Researcher: The target is a thioesterase domain-containing protein, possibly just one domain of it: MIHLRKEVTPEYLNGLGKEFLPELLNVEIVSLEEGRLTGSMEISHFHMAPNGYLHAASIIALADTCCGYGTAAHLPEGALGFTTIELKSNHLSTQRDGKILCVSTAQHIGRTTQVWDAIVTSAETGKKIAMFRCTQMILWPKN

The starting binder is a nanobody, numbered sequentially along its chain like the target: QVQLQESGGGLVQAGGSLRLSCAASGNINSRSPVGWYRQAPGKEREFVAAINIYGLLNYADSVKGRFTISRDNAKNTVYLQMNSLKPEDTAVYYCASDLGEYWGQGTQVTVSS

Predicted structure:
Amino acid sequence: MIHLRKEVTPEYLNGLGKEFLPELLNVEIVSLEEGRLTGSMEISHFHMAPNGYLHAASIIALADTCCGYGTAAHLPEGALGFTTIELKSNHLSTQRDGKILCVSTAQHIGRTTQVWDAIVTSAETGKKIAMFRCTQMILWPKN
Amino acid sequence: QVQLQESGGGLVQAGGSLRLSCAASGNINSRSPVGWYRQAPGKEREFVAAINIYGLLNYADSVKGRFTISRDNAKNTVYLQMNSLKPEDTAVYYCASDLGEYWGQGTQVTVSS
């Protein structure tokens, strides 16, 4: 069974990102519950690729943060952390301004691996922007 | 390279307290996971307490409520405050850093009944 750690809140997670990439890219964690996390990204000029659309990496940064923070909130007791060993993103549409939302959901929470999906949508229209999956390797103390 | 040095072990009566310190030197990362482990004679090394890479605290069930792990980044030192000690807590206590890549030499804690 998935166990959300009680001490992990959106405020705690947003604090973790301060002075790091999530803050730089305007990622905000909005809600967190068992196996599910919602984040947002307020779009600015610096999120854009030169072709005038959202840079794929901007979208990936939101999805990867939402999945990674989901993993952090659901680490087994005794685990020291995780590392992402694979991610994939399929980009289905774009948006030039406003806000995009990401919902990450746990697909597998095991002792040694976790798999999380994320769906990125427009906050204004609900249009699907990207589908994302990542695999996390759970890190345990060595010998 | 990181070097870890434990201190603060000793002999204490049951019900007493000790505070272990783990001083780190070398190329320190203040966000690295750190933990305390212990090994009694004839037993496997077991997890006691850790601070994970997200700053969240973890405790073995056997010590929860009695032990507190903390970190002072200004001193590059991790502490284990051990209260309400029991004879079963007798062991060599080791600190570890960077997911167990670096270990200290250990400090003996002996709890008499």
């Amino acid at each position: 069974m998935i166990h959300l750690r009680k001490e992990v809140t959106p405020e705690y997670l947003n604090g973790l990102g301060k002075e790091f990439l999530p803050e730089l890219l305007n990622v905000e964690i909005v809600s967190l519950e068992e196996g599910r996390l919602t984040g947002s990204m307020e779009i600015s000029h610096f999120h854009m690729a030169p072709n005038g659309y959202l840079h794929a990496a901007s979208i990936i940064a939101l999805a990867d943060t939402c999945c990674g923070y989901g993993t952090a909130a659901h680490l087994p007791e005794g685990a020291l952390g995780f590392t992402t060993i694979e991610l994939k993103s399929n980009h289905l549409s774009t948006q030039r301004d406003g806000k995009i939302l990401c919902v990450s959901t746990a697909q597998h929470i095991g002792r040694t691996t976790q798999v999380w999906d994320a769906i990125v949508t427009s906050a204004e229209t609900g249009k699907k922007i990207a589908m994302f999956r990542c695999t996390q390797m759970i890190l345990w103390p060595k010998n | 390279q990181v070097q870890l040095q434990e201190s603060g072990g000793g002999l204490v009566q049951a019900g007493g307290s000790l505070r272990l310190s783990c001083a780190a030197s070398g190329n320190i990362n203040s966000r690295s996971p750190v933990g305390w482990y212990r090994q009694a004679p004839g037993k496997e090394r077991e997890f006691v307490a850790a601070i994970n890479i997200y700053g969240l605290l973890n405790y073995a069930d056997s010590v929860k409520g009695r032990f507190t792990i903390s970190r002072d980044n200004a001193k590059n030192t991790v502490y284990l405050q051990m209260n309400s000690l029991k004879p079963e807590d007798t062991a060599v206590y080791y600190c570890a850093s960077d997911l167990g890549e670096y270990w200290g030499q250990g400090t003996q804690v002996t709890v008499s009944s």

Where does it sit?

Modeller: Its CDR2 loop lies against the target's helical Tyr12, Leu16 and Ala72 and makes a backbone hydrogen bond with the target's strand residue Leu80. CDR1 and CDR3 also touch that leucine, while the framework reaches nearby loops. Every structure and outcome here is computed, with no binder made or tested.

Researcher: The starting design is our reference. What happens with tyrosine 54 to phenylalanine in CDR2, plus glycine 100 to glutamate in CDR3?

Modeller: The mutant ranks about level, so the reference stays. Phe54 keeps the backbone hydrogen bond to the target's Tyr12 and the same packing, suggesting that the ring matters more than the hydroxyl. Glu100 adds contact with the target's Pro141 and Lys142, to no net benefit.

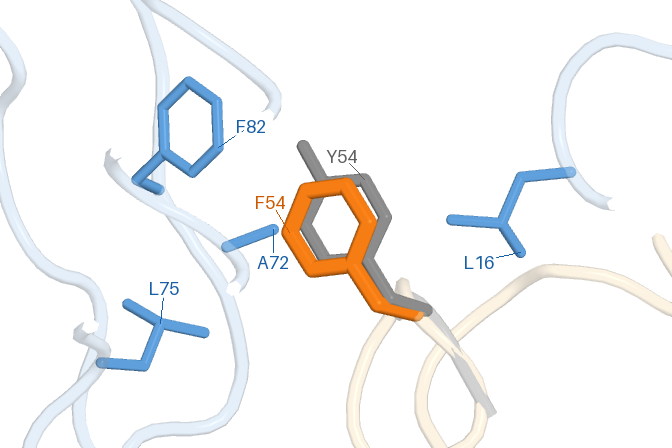
Tyrosine 54 to phenylalanine, with the old side chain gray, the new one orange and the target's Leu16, Ala72, Leu75 and Phe82 blue. Only one of the repeated predictions is pictured each time, with dashes for its possible hydrogen bonds; the text follows the consensus of the predictions, so the two can differ.

Researcher: And glycine 55 to isoleucine with leucine 56 to tryptophan, both in CDR2?

Modeller: Predicted binding is weaker, and no reliable pose emerges. In the reference, Gly55 only grazes the target's Tyr12, but Leu56 nestles among its Arg5, Glu7, Val8 and Tyr12. Tryptophan may be too bulky there, though either swap could be responsible.

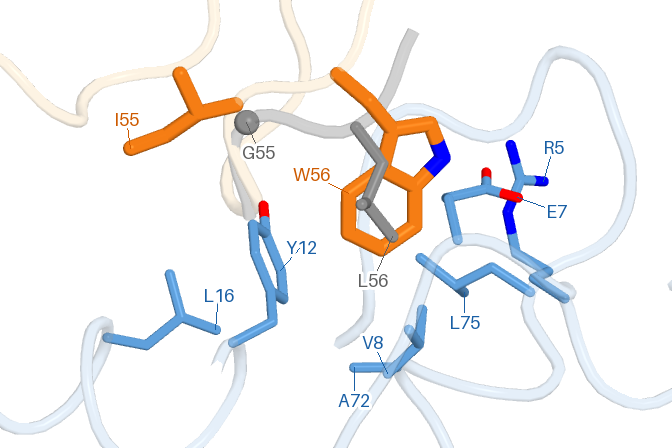
Glycine 55 to isoleucine and leucine 56 to tryptophan, near the target's Arg5, Glu7, Val8 and Tyr12.

Researcher: What about isoleucine 53 to valine in CDR2?

Modeller: The ranking hardly moves, and Ile53 stays. Valine still rests on the target's Gly81 and hydrogen-bonds to its Leu80. That bond joins two backbones, which probably explains why a shorter side chain is tolerated.

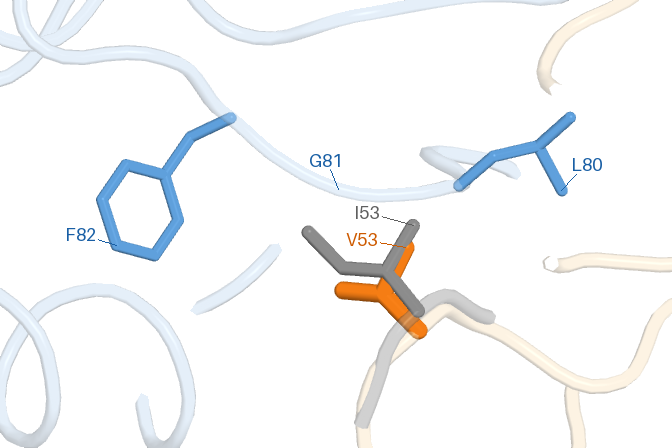
Isoleucine 53 to valine, beside the target's Leu80, Gly81 and Phe82.

Researcher: How does glycine 55 to leucine fare alongside leucine 99 to tyrosine in CDR3?

Modeller: It matches the reference in silico without replacing it. Leu55 skims the target's Tyr12 as glycine does, and Tyr99 covers the same target leucines, Leu80 and Leu139. Both positions seem to have room for more bulk.

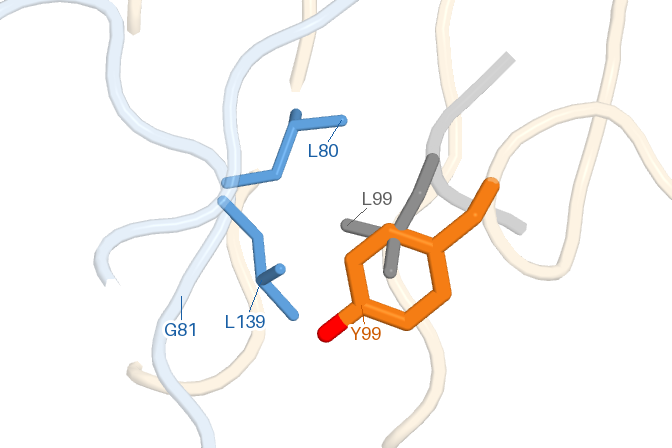
Leucine 99 to tyrosine, beside the target's Leu80, Gly81 and Leu139.

Researcher: Take proline 33 to phenylalanine in CDR1, with leucine 57 to valine in CDR2.

Modeller: That mutant ranks lower, and its placement is uncertain. The reference sets Pro33 against the target's Leu80, while the backbone of Leu57 hydrogen-bonds to the target's Arg5. A large ring might crowd Leu80, or valine might disturb the CDR2 backbone.

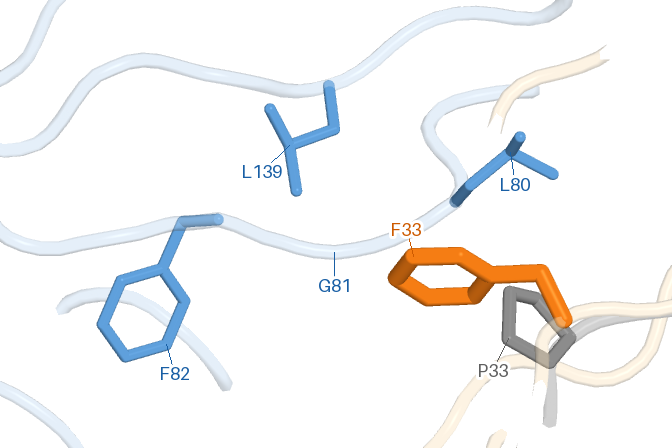
Proline 33 to phenylalanine, near the target's Leu80, Gly81, Phe82 and Leu139.

Researcher: Within CDR3, what do leucine 99 to methionine and glutamate 101 to asparagine do?

Modeller: Predicted binding is essentially unchanged, so neither is kept. Met99 retains the packing on the target's Leu80 and Leu139 and adds a backbone hydrogen bond with its Lys142. Asn101 also bonds to that lysine, where Glu101 has no steady contact. Extra hydrogen bonds need not raise the ranking.

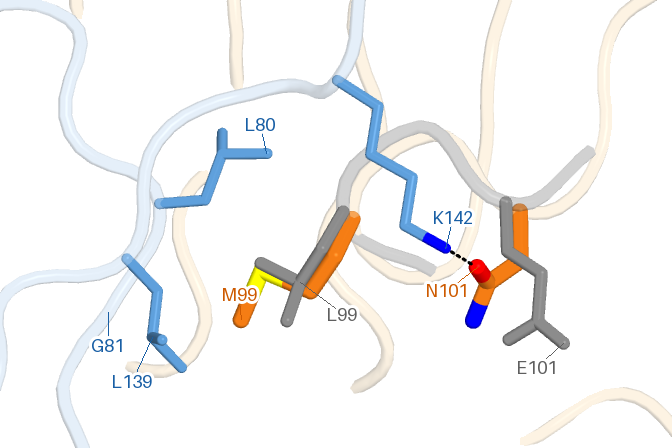
Leucine 99 to methionine and glutamate 101 to asparagine, by the target's Leu80, Leu139 and Lys142.

Researcher: And glycine 100 to glutamate by itself?

Modeller: It underperforms in silico, with no dependable pose. The binder's Gly100 only brushes the target's Lys142, so there is little contact to lose. The same swap is tolerated alongside Phe54, and the contacts do not explain the difference.

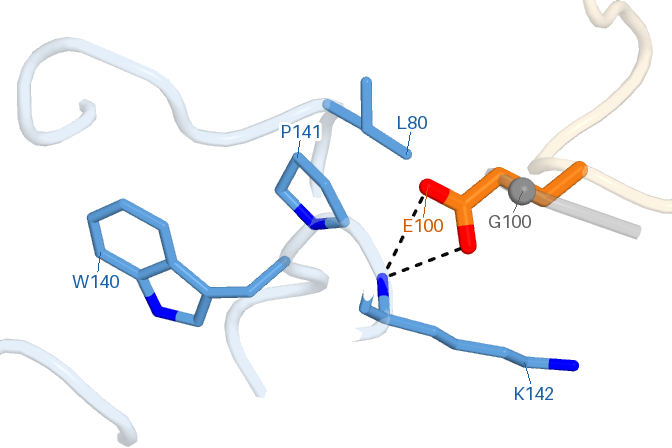
Glycine 100 to glutamate, near the target's Trp140, Pro141 and Lys142.

Researcher: Consider arginine 31 to lysine in CDR1, with leucine 56 to glutamine.

Modeller: By the model, this mutant is less likely to bind, and its position is unresolved. Lysine keeps the charge but lacks the flat guanidinium of Arg31, which lies on the target's Phe20. Glutamine puts a polar group where Leu56 meets the target's Val8 and Tyr12. Either could be costly.

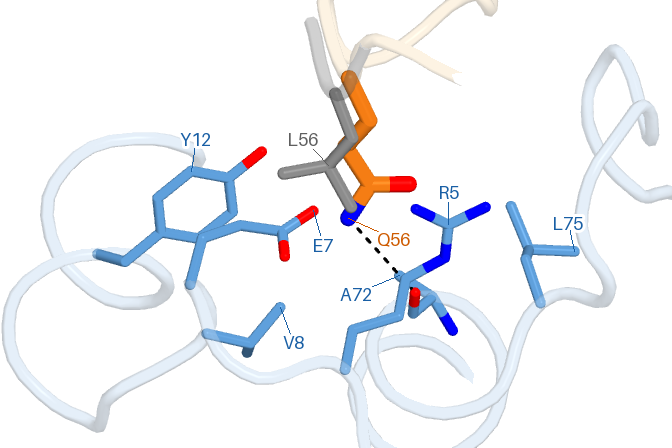
Leucine 56 to glutamine, among the target's Arg5, Glu7, Val8 and Tyr12.

Researcher: What about arginine 31 to histidine with proline 33 to leucine?

Modeller: The modelled interface deteriorates, leaving no trustworthy pose. These swaps alter the CDR1 residues resting on the target's Phe20 and Leu80. Histidine has less reach than arginine and leucine lacks proline's rigidity, but their effects cannot be separated.

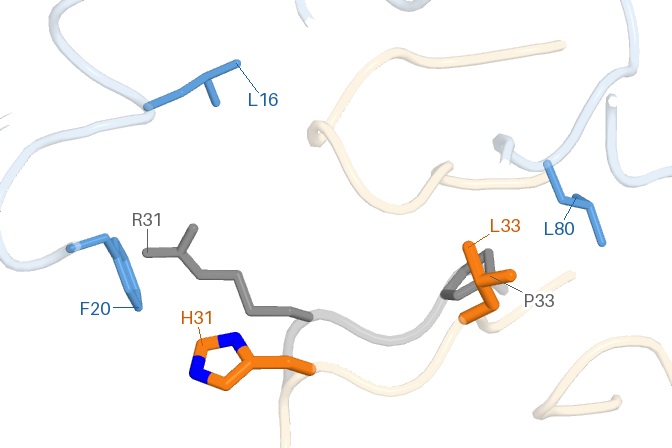
Arginine 31 to histidine and proline 33 to leucine, near the target's Leu16, Phe20 and Leu80.

Researcher: How about asparagine 52 to methionine in CDR2, with leucine 99 to phenylalanine?

Modeller: This mutant ranks higher and becomes the reference. Met52 extends asparagine's contact with the target's Leu80 to Ala79. Phe99 still covers the target's Leu80 and Leu139 and gains a backbone bond with its Lys142. Elsewhere, the binder's Tyr54 picks up the target's Tyr69, while its Leu56 and Asn58 let go of the target's Arg5. More nonpolar surface around Leu80 plausibly helps, though neither swap is isolated.

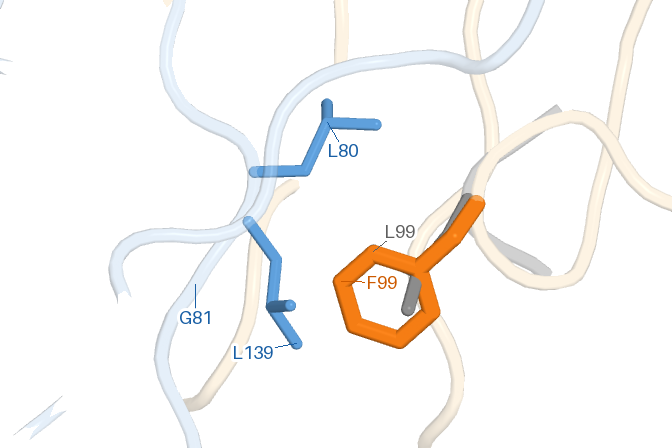
Leucine 99 to phenylalanine, beside the target's Leu80, Gly81 and Leu139.

Researcher: On that reference, what follows from glycine 55 to phenylalanine and glutamate 101 to asparagine?

Modeller: Predicted binding is stronger, and both swaps carry forward. Phe55 lightly touches the target's Leu16 as well as Tyr12, and Asn101 turns a glancing contact with its Lys142 into a hydrogen bond. The binder's Ile53 also reaches the target's Phe82, and Leu56 regains the target's Arg5. Asn101 brings no gain in its earlier pairing, so I would not credit it alone.

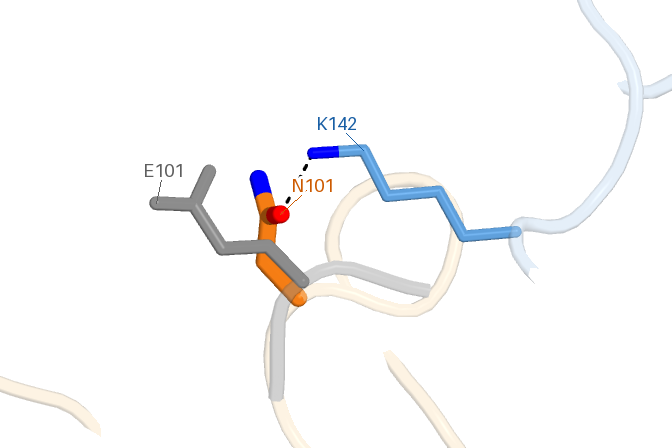
Glutamate 101 to asparagine, beside the target's Lys142.

Researcher: Then asparagine 58 to threonine in CDR2, with glycine 100 to proline?

Modeller: The mutant outperforms the reference in silico and takes its place. The swapped residues do not explain why: Thr58 touches the target's Glu77 less than asparagine does, and Pro100 has no steady partner. The binder seems to resettle, with Tyr37, Phe47 and Phe55 gaining contacts to the target's Gly78, Glu77 and Leu16, respectively. Its Lys64 loses a salt bridge to that glutamate, and its Leu56 and Phe99 slip off the target's Arg5 and Leu80.

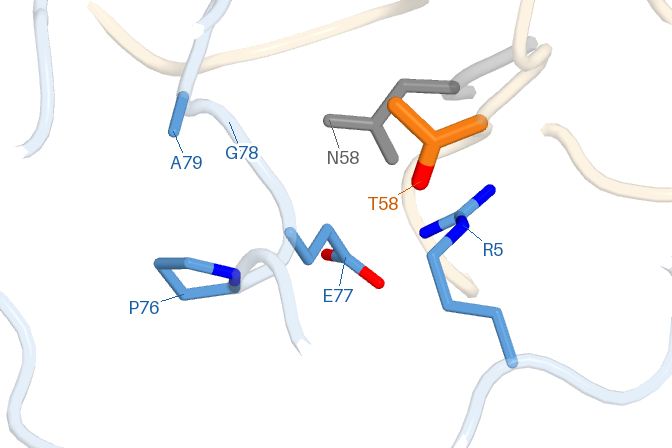
Asparagine 58 to threonine, near the target's Arg5, Glu77 and Gly78.

Researcher: What does proline 100 to glycine do from there?

Modeller: The modelled interface improves, making this the reference. Gly100 merely grazes the target's Lys142, but Thr58 now hydrogen-bonds to the target's Glu77 and the backbone of its Gly78. The binder's Tyr37 and Phe47 give up their new contacts, and its Tyr54 leaves the target's Phe82. Glycine's flexibility may let the binder settle differently. With proline undone, Thr58 is the only difference from the reference of two steps ago, so it earns credit itself.

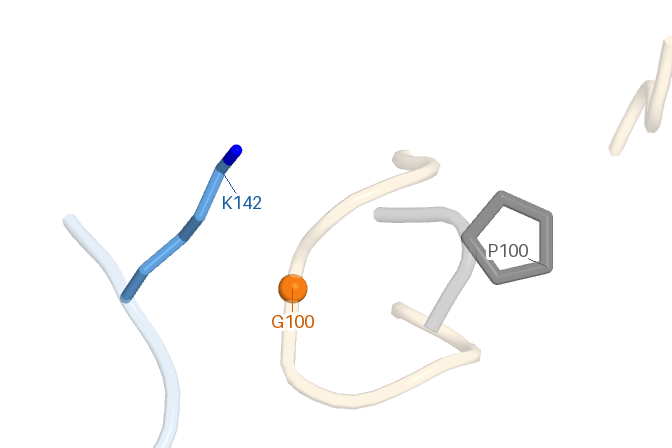
Proline 100 to glycine by the target's Lys142, with the old binder laid onto the new pose.

Researcher: And asparagine 101 to glutamate?

Modeller: It ranks much the same, so Asn101 remains. A salt bridge to the target's Lys142 replaces the hydrogen bond and packing. Either polar partner appears to serve, perhaps because water competes for the lysine.

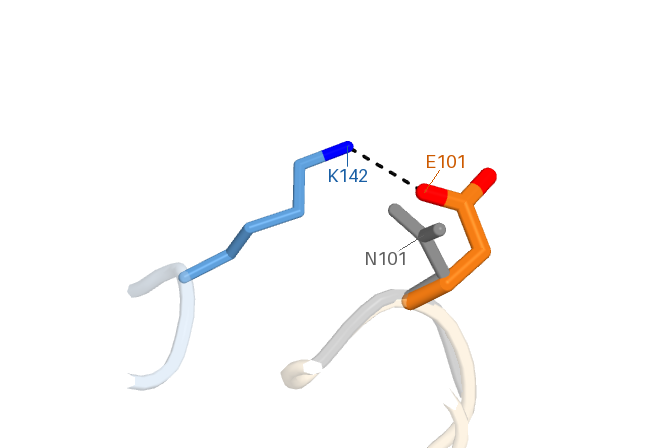
Asparagine 101 to glutamate, beside the target's Lys142.

Researcher: What about proline 33 to phenylalanine with tyrosine 54 to leucine?

Modeller: Predicted binding is far weaker, with no convincing pose. Leucine removes the ring that sits among the target's Leu16, Tyr69 and Ala72, and Phe33 again replaces the compact proline on the target's Leu80. Both may hurt, but their shares are unknown.

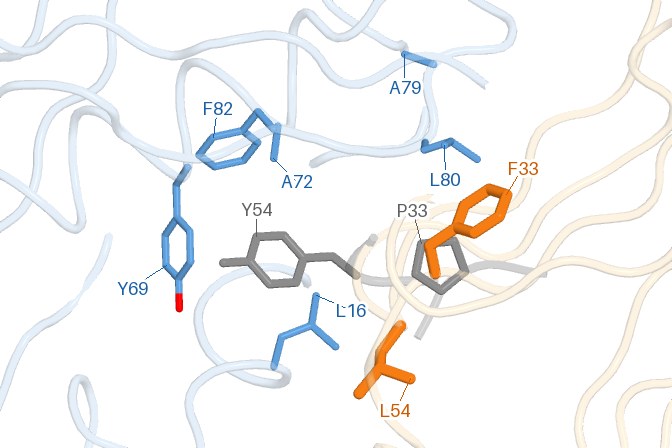
Tyrosine 54 to leucine and proline 33 to phenylalanine, near the target's Leu16, Tyr69, Ala72 and Leu80.

Researcher: And leucine 56 to glycine with asparagine 101 to aspartate?

Modeller: That mutant ranks far lower and cannot be placed reliably. Glycine removes the side chain lying against the target's Glu7, Val8, Tyr12 and Ala72. Aspartate could in principle pair with the target's Lys142, as glutamate does, so I suspect the lost leucine, without proof.

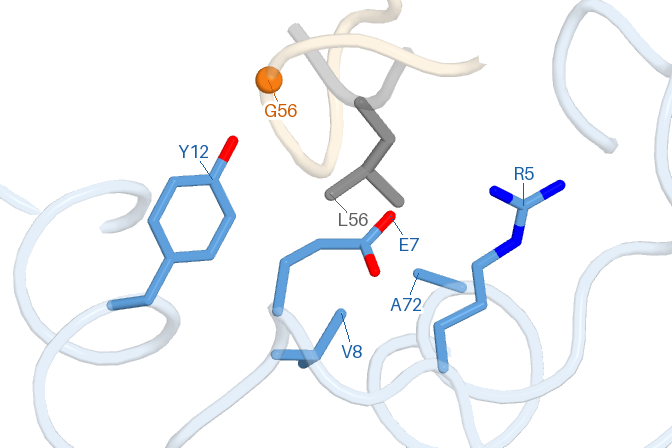
Leucine 56 to glycine, among the target's Glu7, Val8, Tyr12 and Ala72.

Researcher: Which design comes out best overall?

Modeller: The one carrying Met52, Phe55, Thr58, Phe99 and Asn101, which ranks far above the start and has a confidently predicted interface: QVQLQESGGGLVQAGGSLRLSCAASGNINSRSPVGWYRQAPGKEREFVAAIMIYFLLTYADSVKGRFTISRDNAKNTVYLQMNSLKPEDTAVYYCASDFGNYWGQGTQVTVSS

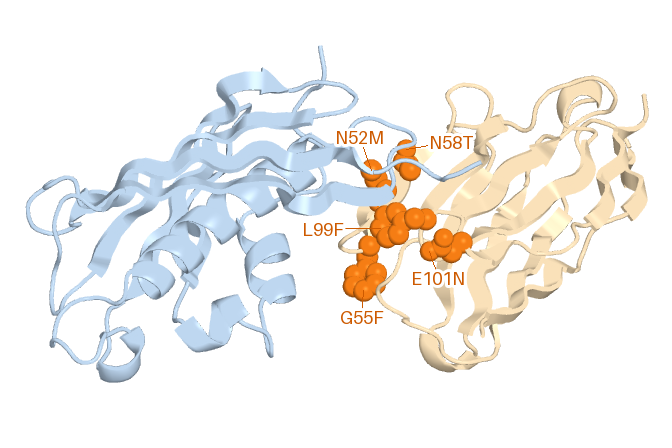
The whole final complex, with the target pale blue, the binder pale orange and side chains that differ from the start as orange spheres.

Researcher: So what does this target want from a binder?

Modeller: The predictions favor nonpolar cover around the target's Leu80, supplied by the binder's Pro33, Met52 and Phe99, with a backbone hydrogen bond from Ile53, where valine also serves. Against the target's helices, they favor an aromatic ring at binder position 54 and leucine at 56. Phe55 arrives in a favorable pair but makes little direct contact.

At the target's loops, they favor threonine at binder position 58 for Glu77 and Gly78, asparagine or glutamate at 101 for Lys142, and a flexible glycine at 100 over proline or glutamate. They also argue against replacing the binder's Arg31, Pro33 or Leu56, or removing the ring at 54. Every mutant that does so ranks lower, although each carries a second swap that may share the blame.